A small helical binder faces an awkward chemical problem on the SUF system NifU family Fe-S cluster assembly protein: the site mixes nonpolar side chains with acidic ones, spread over helices, a strand and loops. A partner has to cover the former without stranding the charges of the latter. Every structure and binding effect described here was computed, not measured.

The target sequence was MDDFYREIILEHYKHPANRGSIPDATISHEEDNPLCGDRIRIDLLVKAEVVQDVKFSGQGCAISQASADMLTEEIKGKTLDEVRKLDKQFILIRVCN

The starting binder, a 94-residue minibinder, was MNAKKRMLLRLLLYFERFQRAFIEGLERNPEAARRAARRNFRRFYRFFRRFAARLGSEQARRLEEAARKMYEAVLAVDVKEFERANAEFLHSLI

Predicted starting complex, target first:
């Protein structure tokens, strides 16, 4: 029971759903992760204000990569307005404040 | 994505933003680091309390102690203690 969050992190780290890159992505953002000195990039393909596809890439510790994969899963299929509502302080996705 | 997974994601995003605020602030000066990190810690901690309310009491206690240490390290602008407390927080989470 106490390992529920560990299982989620390991699953997204070992079997990410959205690792990769998008050639000619509509929006790309890259940030260093201060925890591990990692560098994670998020690519979005946006059409009609909807996130049609999203990928993450780069290097990172298990937590950083799992976070990125979970984030991509959360935002795929959402409108840009919905993405902005998730957190005005999302540092991995900066879609024109 | 289920509610528990979404809660974990939000916690980690707030946590990462808090850490980045401190580290990036240090590139300017210690007071900038303290100010930015304190602001972002308040946002992280407000959400953390909701997150911790869903945990067993022992895990919640360990996470709360680590969070307190992180905040104290920010106030002291103590980078070594900040890094140690952050690692403690993550280890207590998993």
């Amino acid at each position: 029971m106490d390992d529920f969050y560990r299982e989620i992190i390991l699953e997204h780290y070992k079997h990410p759903a959205n690792r990769g890159s998008i050639p000619d992505a509509t929006i790309s953002h890259e940030e260093d992760n201060p925890l591990c000195g990692d560098r994670i990039r998020i690519d979005l393909l946006v059409k009609a204000e909807v996130v049609q596809d999203v990928k993450f890439s780069g290097q990172g510790c298990a937590i950083s990569q799992a976070s990125a994969d979970m984030l991509t899963e959360e935002i795929k299929g959402k409108t840009l307005d919905e993405v902005r509502k998730l957190d005005k302080q999302f540092i991995l996705i900066r879609v024109c404040n | 994505m289920n509610a528990k997974k979404r809660m974990l994601l939000r916690l980690l995003l707030y946590f990462e933003r808090f850490q980045r605020a401190f580290i990036e602030g240090l590139e300017r000066n210690p007071e900038a680091a303290r100010r930015a990190a304190r602001r972002n810690f308040r946002r992280f901690y407000r959400f953390f309390r909701r997150f911790a309310a869903r945990l067993g009491s022992e895990q919640a206690r360990r996470l709360e102690e680590a969070a307190r240490k992180m905040y104290e390290a920010v106030l002291a602008v103590d980078v070594k203690e900040f890094e140690r407390a952050n690692a403690e927080f993550l280890h207590s989470l998993i």

The first trial gave the binder isoleucine in place of both Lys4 and Leu8, methionine in place of Arg10 and asparagine in place of Arg43. Its predicted affinity for the target fell sharply. Leu8 had nestled against the target's Tyr5, Ile8, Ile9 and Met70, and branching nearer the backbone may have spoiled that fit, though the variant could not be placed reliably enough to tell.

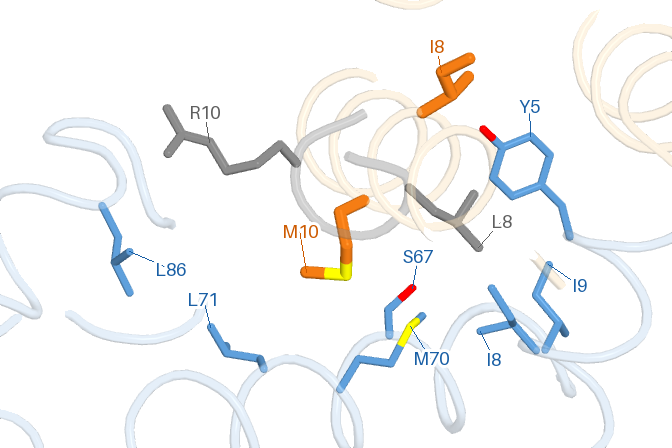
Isoleucine in place of Leu8 and methionine in place of Arg10, overlaid on the earlier pose near target Tyr5, Ile8 and Met70, with old side chains gray, new ones orange and target residues blue. Throughout, dashed lines are the polar contacts of just the one model drawn; the text goes by what most predictions agree on, which may be fewer bonds.

With valine in place of Leu9, isoleucine in place of Leu12, lysine in place of Tyr14 and valine in place of Ile23, modelled binding was far worse. Leu9 had rested on the target's Met70, Leu71 and Glu74, and Leu12 on its Ile63. Again no dependable binding geometry emerged. Valine and isoleucine favor helices less than leucine, which may have contributed.

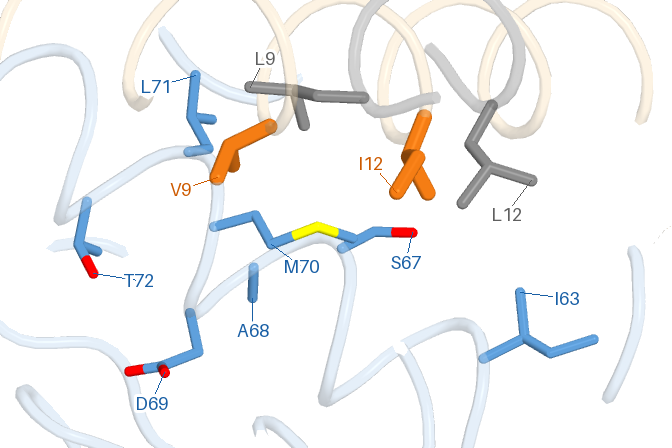
Valine in place of Leu9 and isoleucine in place of Leu12, overlaid on the earlier pose near target Ile63, Met70 and Leu71.

A binder carrying leucine in place of Glu16 and alanine in place of Gln59 was predicted to roughly match the starting design. Glu16 had lain against the target's Leu35, whereas the leucine only grazed its Asn33, Ser64 and Ser67. The binder's Gln19 gained a hydrogen bond as Arg17 lost one, perhaps an even trade.

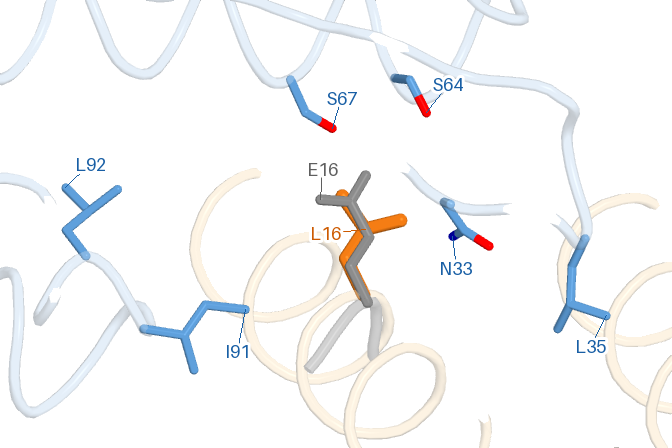
Leucine in place of Glu16, with target Asn33, Leu35, Ser64 and Ser67.

Methionine in place of Arg17 and arginine in place of Asn86 left the binder with much the same computed affinity. The methionine exchanged a hydrogen bond to the backbone of target Gln89 for packing against target Phe90, and the new arginine reached target Cys36. The starting design remained the best so far.

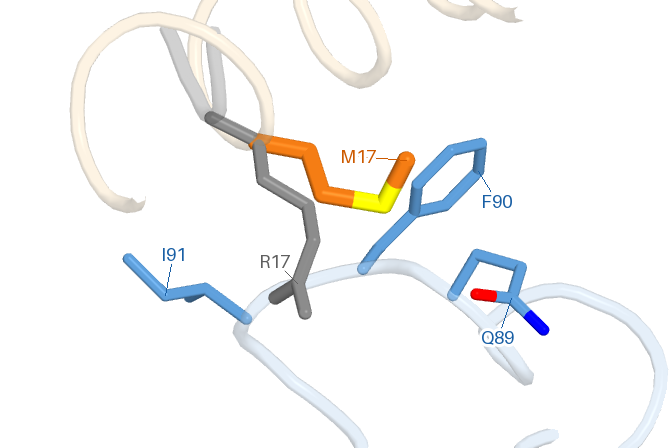
Methionine in place of Arg17, with target Gln89, Phe90 and Ile91.

The next variant had asparagine in place of Arg17, glutamine in place of Glu27, arginine in place of Glu58 and valine in place of Leu90. Its predicted affinity increased, making it the best design so far. Asn17 met the target's Ile91 instead of Gln89, Val90 kept target Ile63 but released Leu35, and positions 27 and 58 made no lasting contact. The binder's Leu9 and Glu16 now engaged target Ser67, and Arg10 reached target Phe90, suggesting that the first helix had settled differently. No single substitution could be credited.

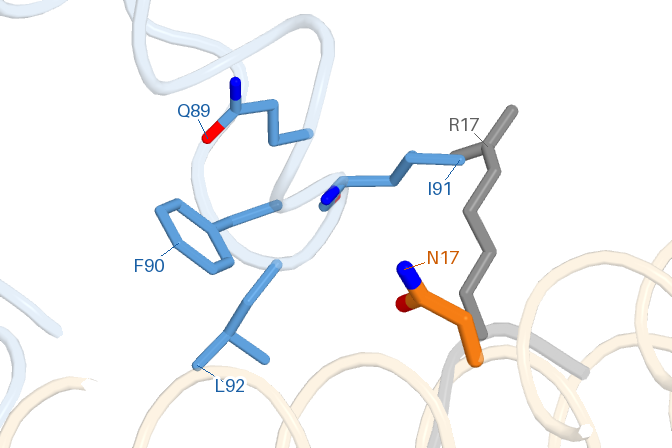
Asparagine in place of Arg17, with target Gln89, Phe90 and Ile91.

On this new background, leucine in place of Glu16 and alanine in place of Gln59 gave better modelled binding, and both were carried forward. Leu16 gave up the glutamate's hydrogen bond to target Ser67 but packed against target Ile63, while Ala59 contacted target Met1. The same pair had been neutral earlier, so its value probably depended on the leucine being brought within reach of a nonpolar partner.

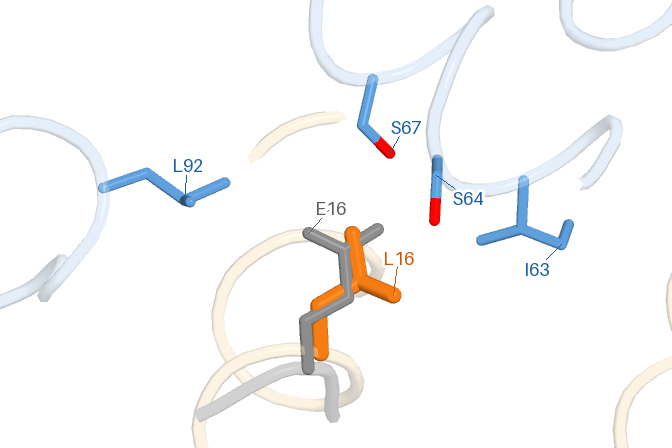
Leucine in place of Glu16, with target Ile63, Ser64 and Ser67.

A binder with isoleucine in place of both Leu9 and Leu13, asparagine in place of Tyr14 and tyrosine in place of Phe15 was predicted to fall far short of the best design so far. Ile9 kept the target's Met70 and found Phe90, but let go of Ser67, Leu71 and Glu74. Ile13 and Asn14 also covered less of the target, and the binder's Met1 left target Met70 and Glu73. Shape evidently mattered, since leucine and isoleucine are similarly hydrophobic.

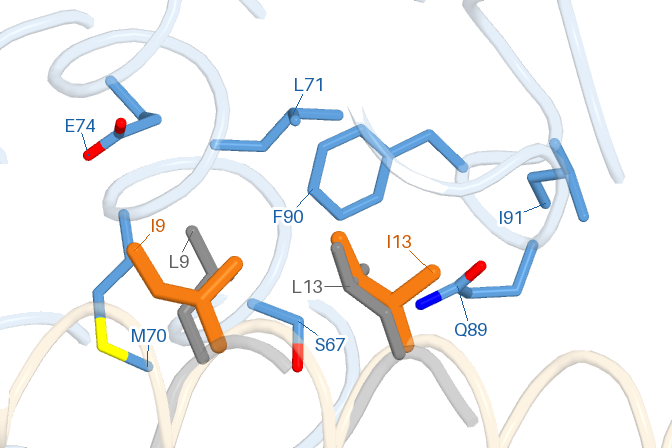
Isoleucine in place of Leu9 and Leu13, with target Ser67, Met70, Leu71 and Phe90.

Lysine in place of Leu63 and aspartate in place of Val90 produced a much weaker binder in the model, with no trustworthy placement. Val90 had sat against the target's Ile63, a poor neighbor for a carboxylate. The binder's Leu63 had made no stable target contact, so any harm from lysine may have come through the fold.

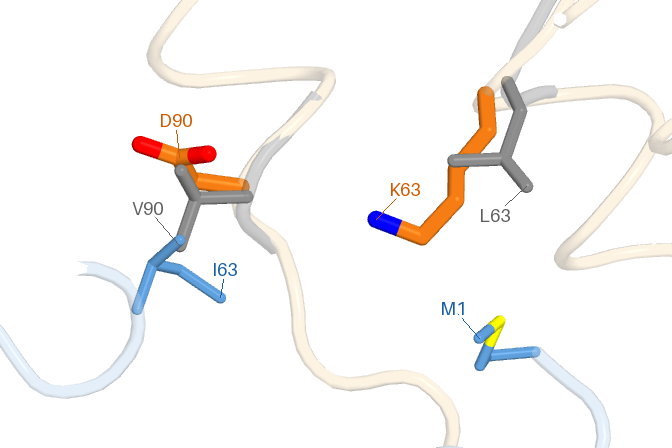
Aspartate in place of Val90 and lysine in place of Leu63, overlaid on the earlier pose with target Met1 and Ile63.

For the variant with phenylalanine in place of Lys4, arginine in place of Tyr45 and alanine in place of Phe47, computed affinity decreased. The new ring extended the lysine's contact with target Phe4 to Tyr5 and Ile8, but the binder's Glu83 and Asn86 left target Leu35. Neither aromatic residue removed had steadily touched the target; they may have helped hold the binder's helices together.

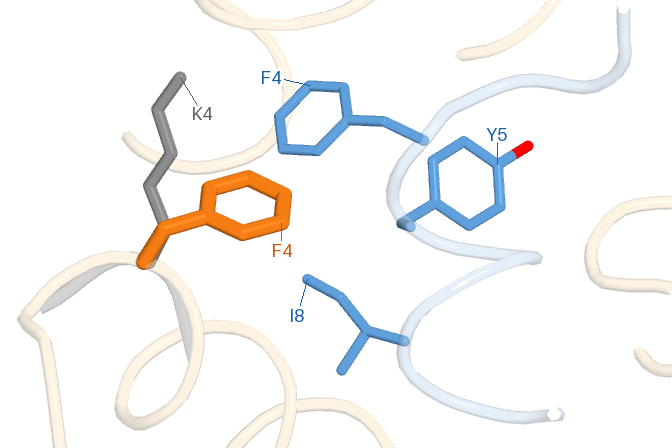
Phenylalanine in place of Lys4, with target Phe4, Tyr5 and Ile8.

With tyrosine in place of Lys5, leucine in place of Arg6, alanine in place of Leu9 and phenylalanine in place of Ile23, predicted binding was much worse. Tyr5 hydrogen-bonded to the target's His12 and Glu73, but the salt bridges from Lys5 to target Glu73 and Arg6 to target Glu74 were gone. Ala9 reached only target Met70, the binder's Met1 came away, and Phe23 simply kept the old contacts. Lost charge pairing and lost packing were both plausible causes.

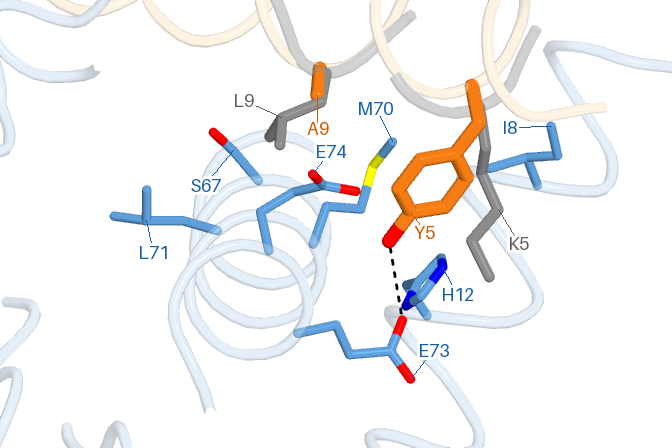
Tyrosine in place of Lys5 and alanine in place of Leu9, with target His12, Met70, Glu73 and Glu74.

A binder bearing phenylalanine in place of Leu9, histidine in place of Gln27 and asparagine in place of Phe82 badly underperformed the best design so far in the prediction. Phe9 retained most of the leucine's partners but lost target Ser67, and the binder's Met1 again detached, as though the bulky ring had propped up that end of the helix. Asn82 also abandoned Phe82's contact with target Leu35.

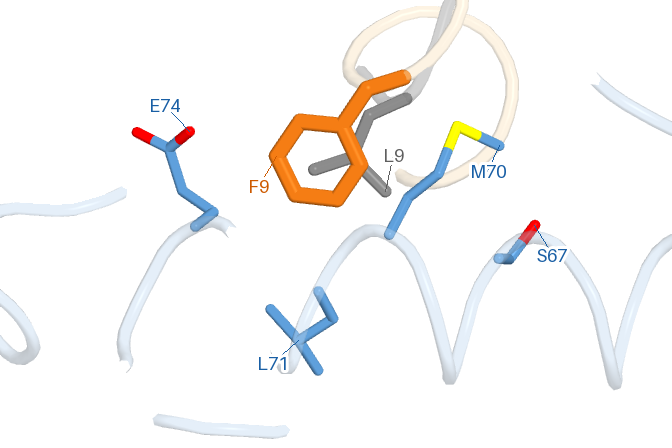
Phenylalanine in place of Leu9, with target Ser67, Met70, Leu71 and Glu74.

Glutamine in place of Tyr14, lysine in place of Glu24 and isoleucine in place of Leu55 yielded a stronger predicted binder, which became the best design so far. Glu24 had sat near the like charge of target Glu31, whereas Lys24 formed a salt bridge with target Asp32. Gln14 only brushed target Gln89 and Phe90, where the tyrosine had packed, and Ile55 kept target Tyr5 while losing Asp2. The charge reversal was the likeliest explanation, though it was never tested alone.

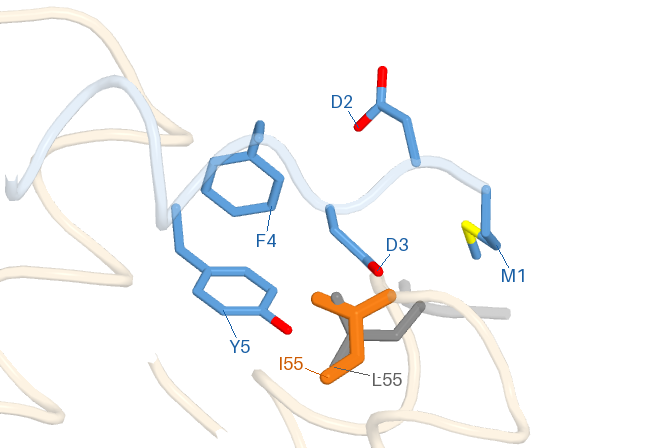
Isoleucine in place of Leu55, with target Asp2, Phe4 and Tyr5.

Another variant combined histidine in place of Lys5, glutamine in place of Arg54, proline in place of Glu83 and isoleucine in place of Leu93. Its computed affinity dropped steeply, and its position on the target was uncertain. Histidine, shorter and mostly neutral, would struggle to preserve Lys5's salt bridge with target Glu73. Proline could have disrupted the fourth helix, where Glu83 had met target Leu35 and Leu93 had met target Tyr5 and Ile9.

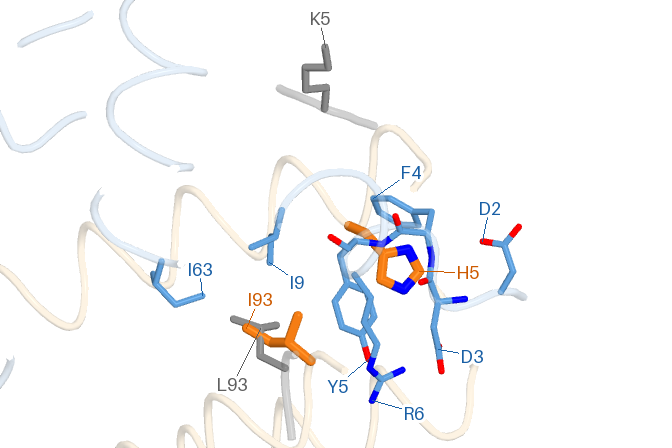
Histidine in place of Lys5 and isoleucine in place of Leu93, overlaid on the earlier pose with target Tyr5, Arg6 and Ile9.

With glutamine in place of Lys4, serine in place of Arg10 and glycine in place of Ala53, modelled binding was essentially unaffected. Gln4 lay against target Phe4 as the lysine had, Ser10 only skimmed target Phe90, and position 53 stayed out of contact. Neither positive charge seemed essential, and the variant was set aside.

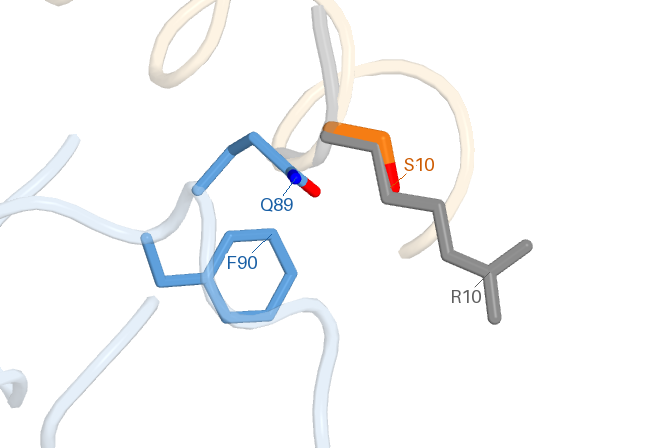
Serine in place of Arg10, with target Gln89 and Phe90.

A binder with arginine in place of Lys4, valine in place of Ala53 and glutamate in place of Arg54 was predicted to trail the best design so far by a wide margin. Arg4 still touched target Phe4, Glu54 lost only glancing contacts, and the binder's Leu93 left target Ile9. These changes hardly explained so large a loss, though valine may have strained the second helix, or glutamate may have been repelled by the target's acidic N-terminus.

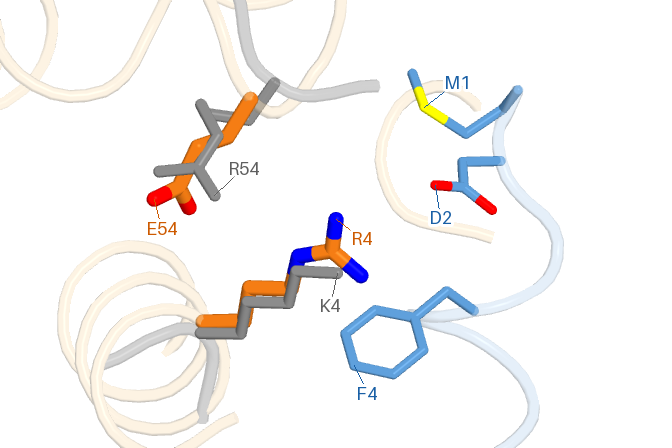
Arginine in place of Lys4 and glutamate in place of Arg54, with target Met1, Asp2 and Phe4.

Arginine in place of Glu72 and alanine in place of Ser92 left predicted binding about where it was, and neither was kept. Position 72 made no sustained target contact either way. Ser92's backbone hydrogen bond to target Arg6 disappeared, perhaps offset by small packing gains along the binder's first helix.

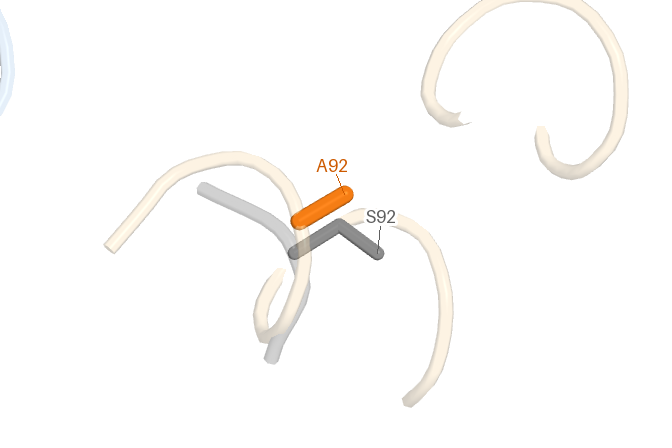
Alanine in place of Ser92, with no target residue near enough to be drawn.

The best design overall carried Gln14, Leu16, Asn17, Lys24, Gln27, Ile55, Arg58, Ala59 and Val90. It was predicted to bind far better than the starting design, with a confidently modelled interface.

Its sequence was MNAKKRMLLRLLLQFLNFQRAFIKGLQRNPEAARRAARRNFRRFYRFFRRFAARIGSRAARRLEEAARKMYEAVLAVDVKEFERANAEFVHSLI

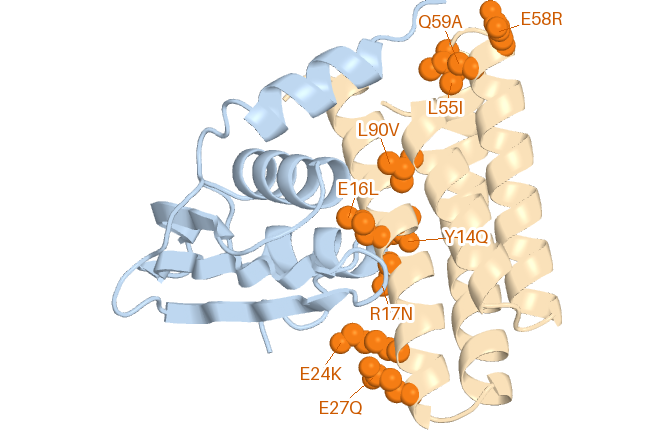
The whole final complex, with the target pale blue, the binder pale orange and side chains that differ from the start as orange spheres.

The predictions favor a binder whose first helix presents leucines at positions 8, 9, 12, 13 and 16 to the target's Tyr5, Ile9, Ile63, Met70, Leu71 and Phe90. Every variant that replaced Leu9, whether with a smaller, beta-branched or aromatic side chain, fared far worse, although each carried other substitutions. Nonpolar support comes from binder positions 51, 55 and 93 around target Tyr5, and from position 90 against target Ile63.

Around that core, the predictions favor positive charges facing the target's acids: Lys5 to Glu73, Arg6 to Glu74, Arg20 to Glu31 and Lys24 to Asp32. Positions 4, 10 and 14 can accept smaller polar residues. They argue against acidic side chains at positions 24 and 90, proline within the fourth helix, and treating hydrophobic residues away from the interface as expendable.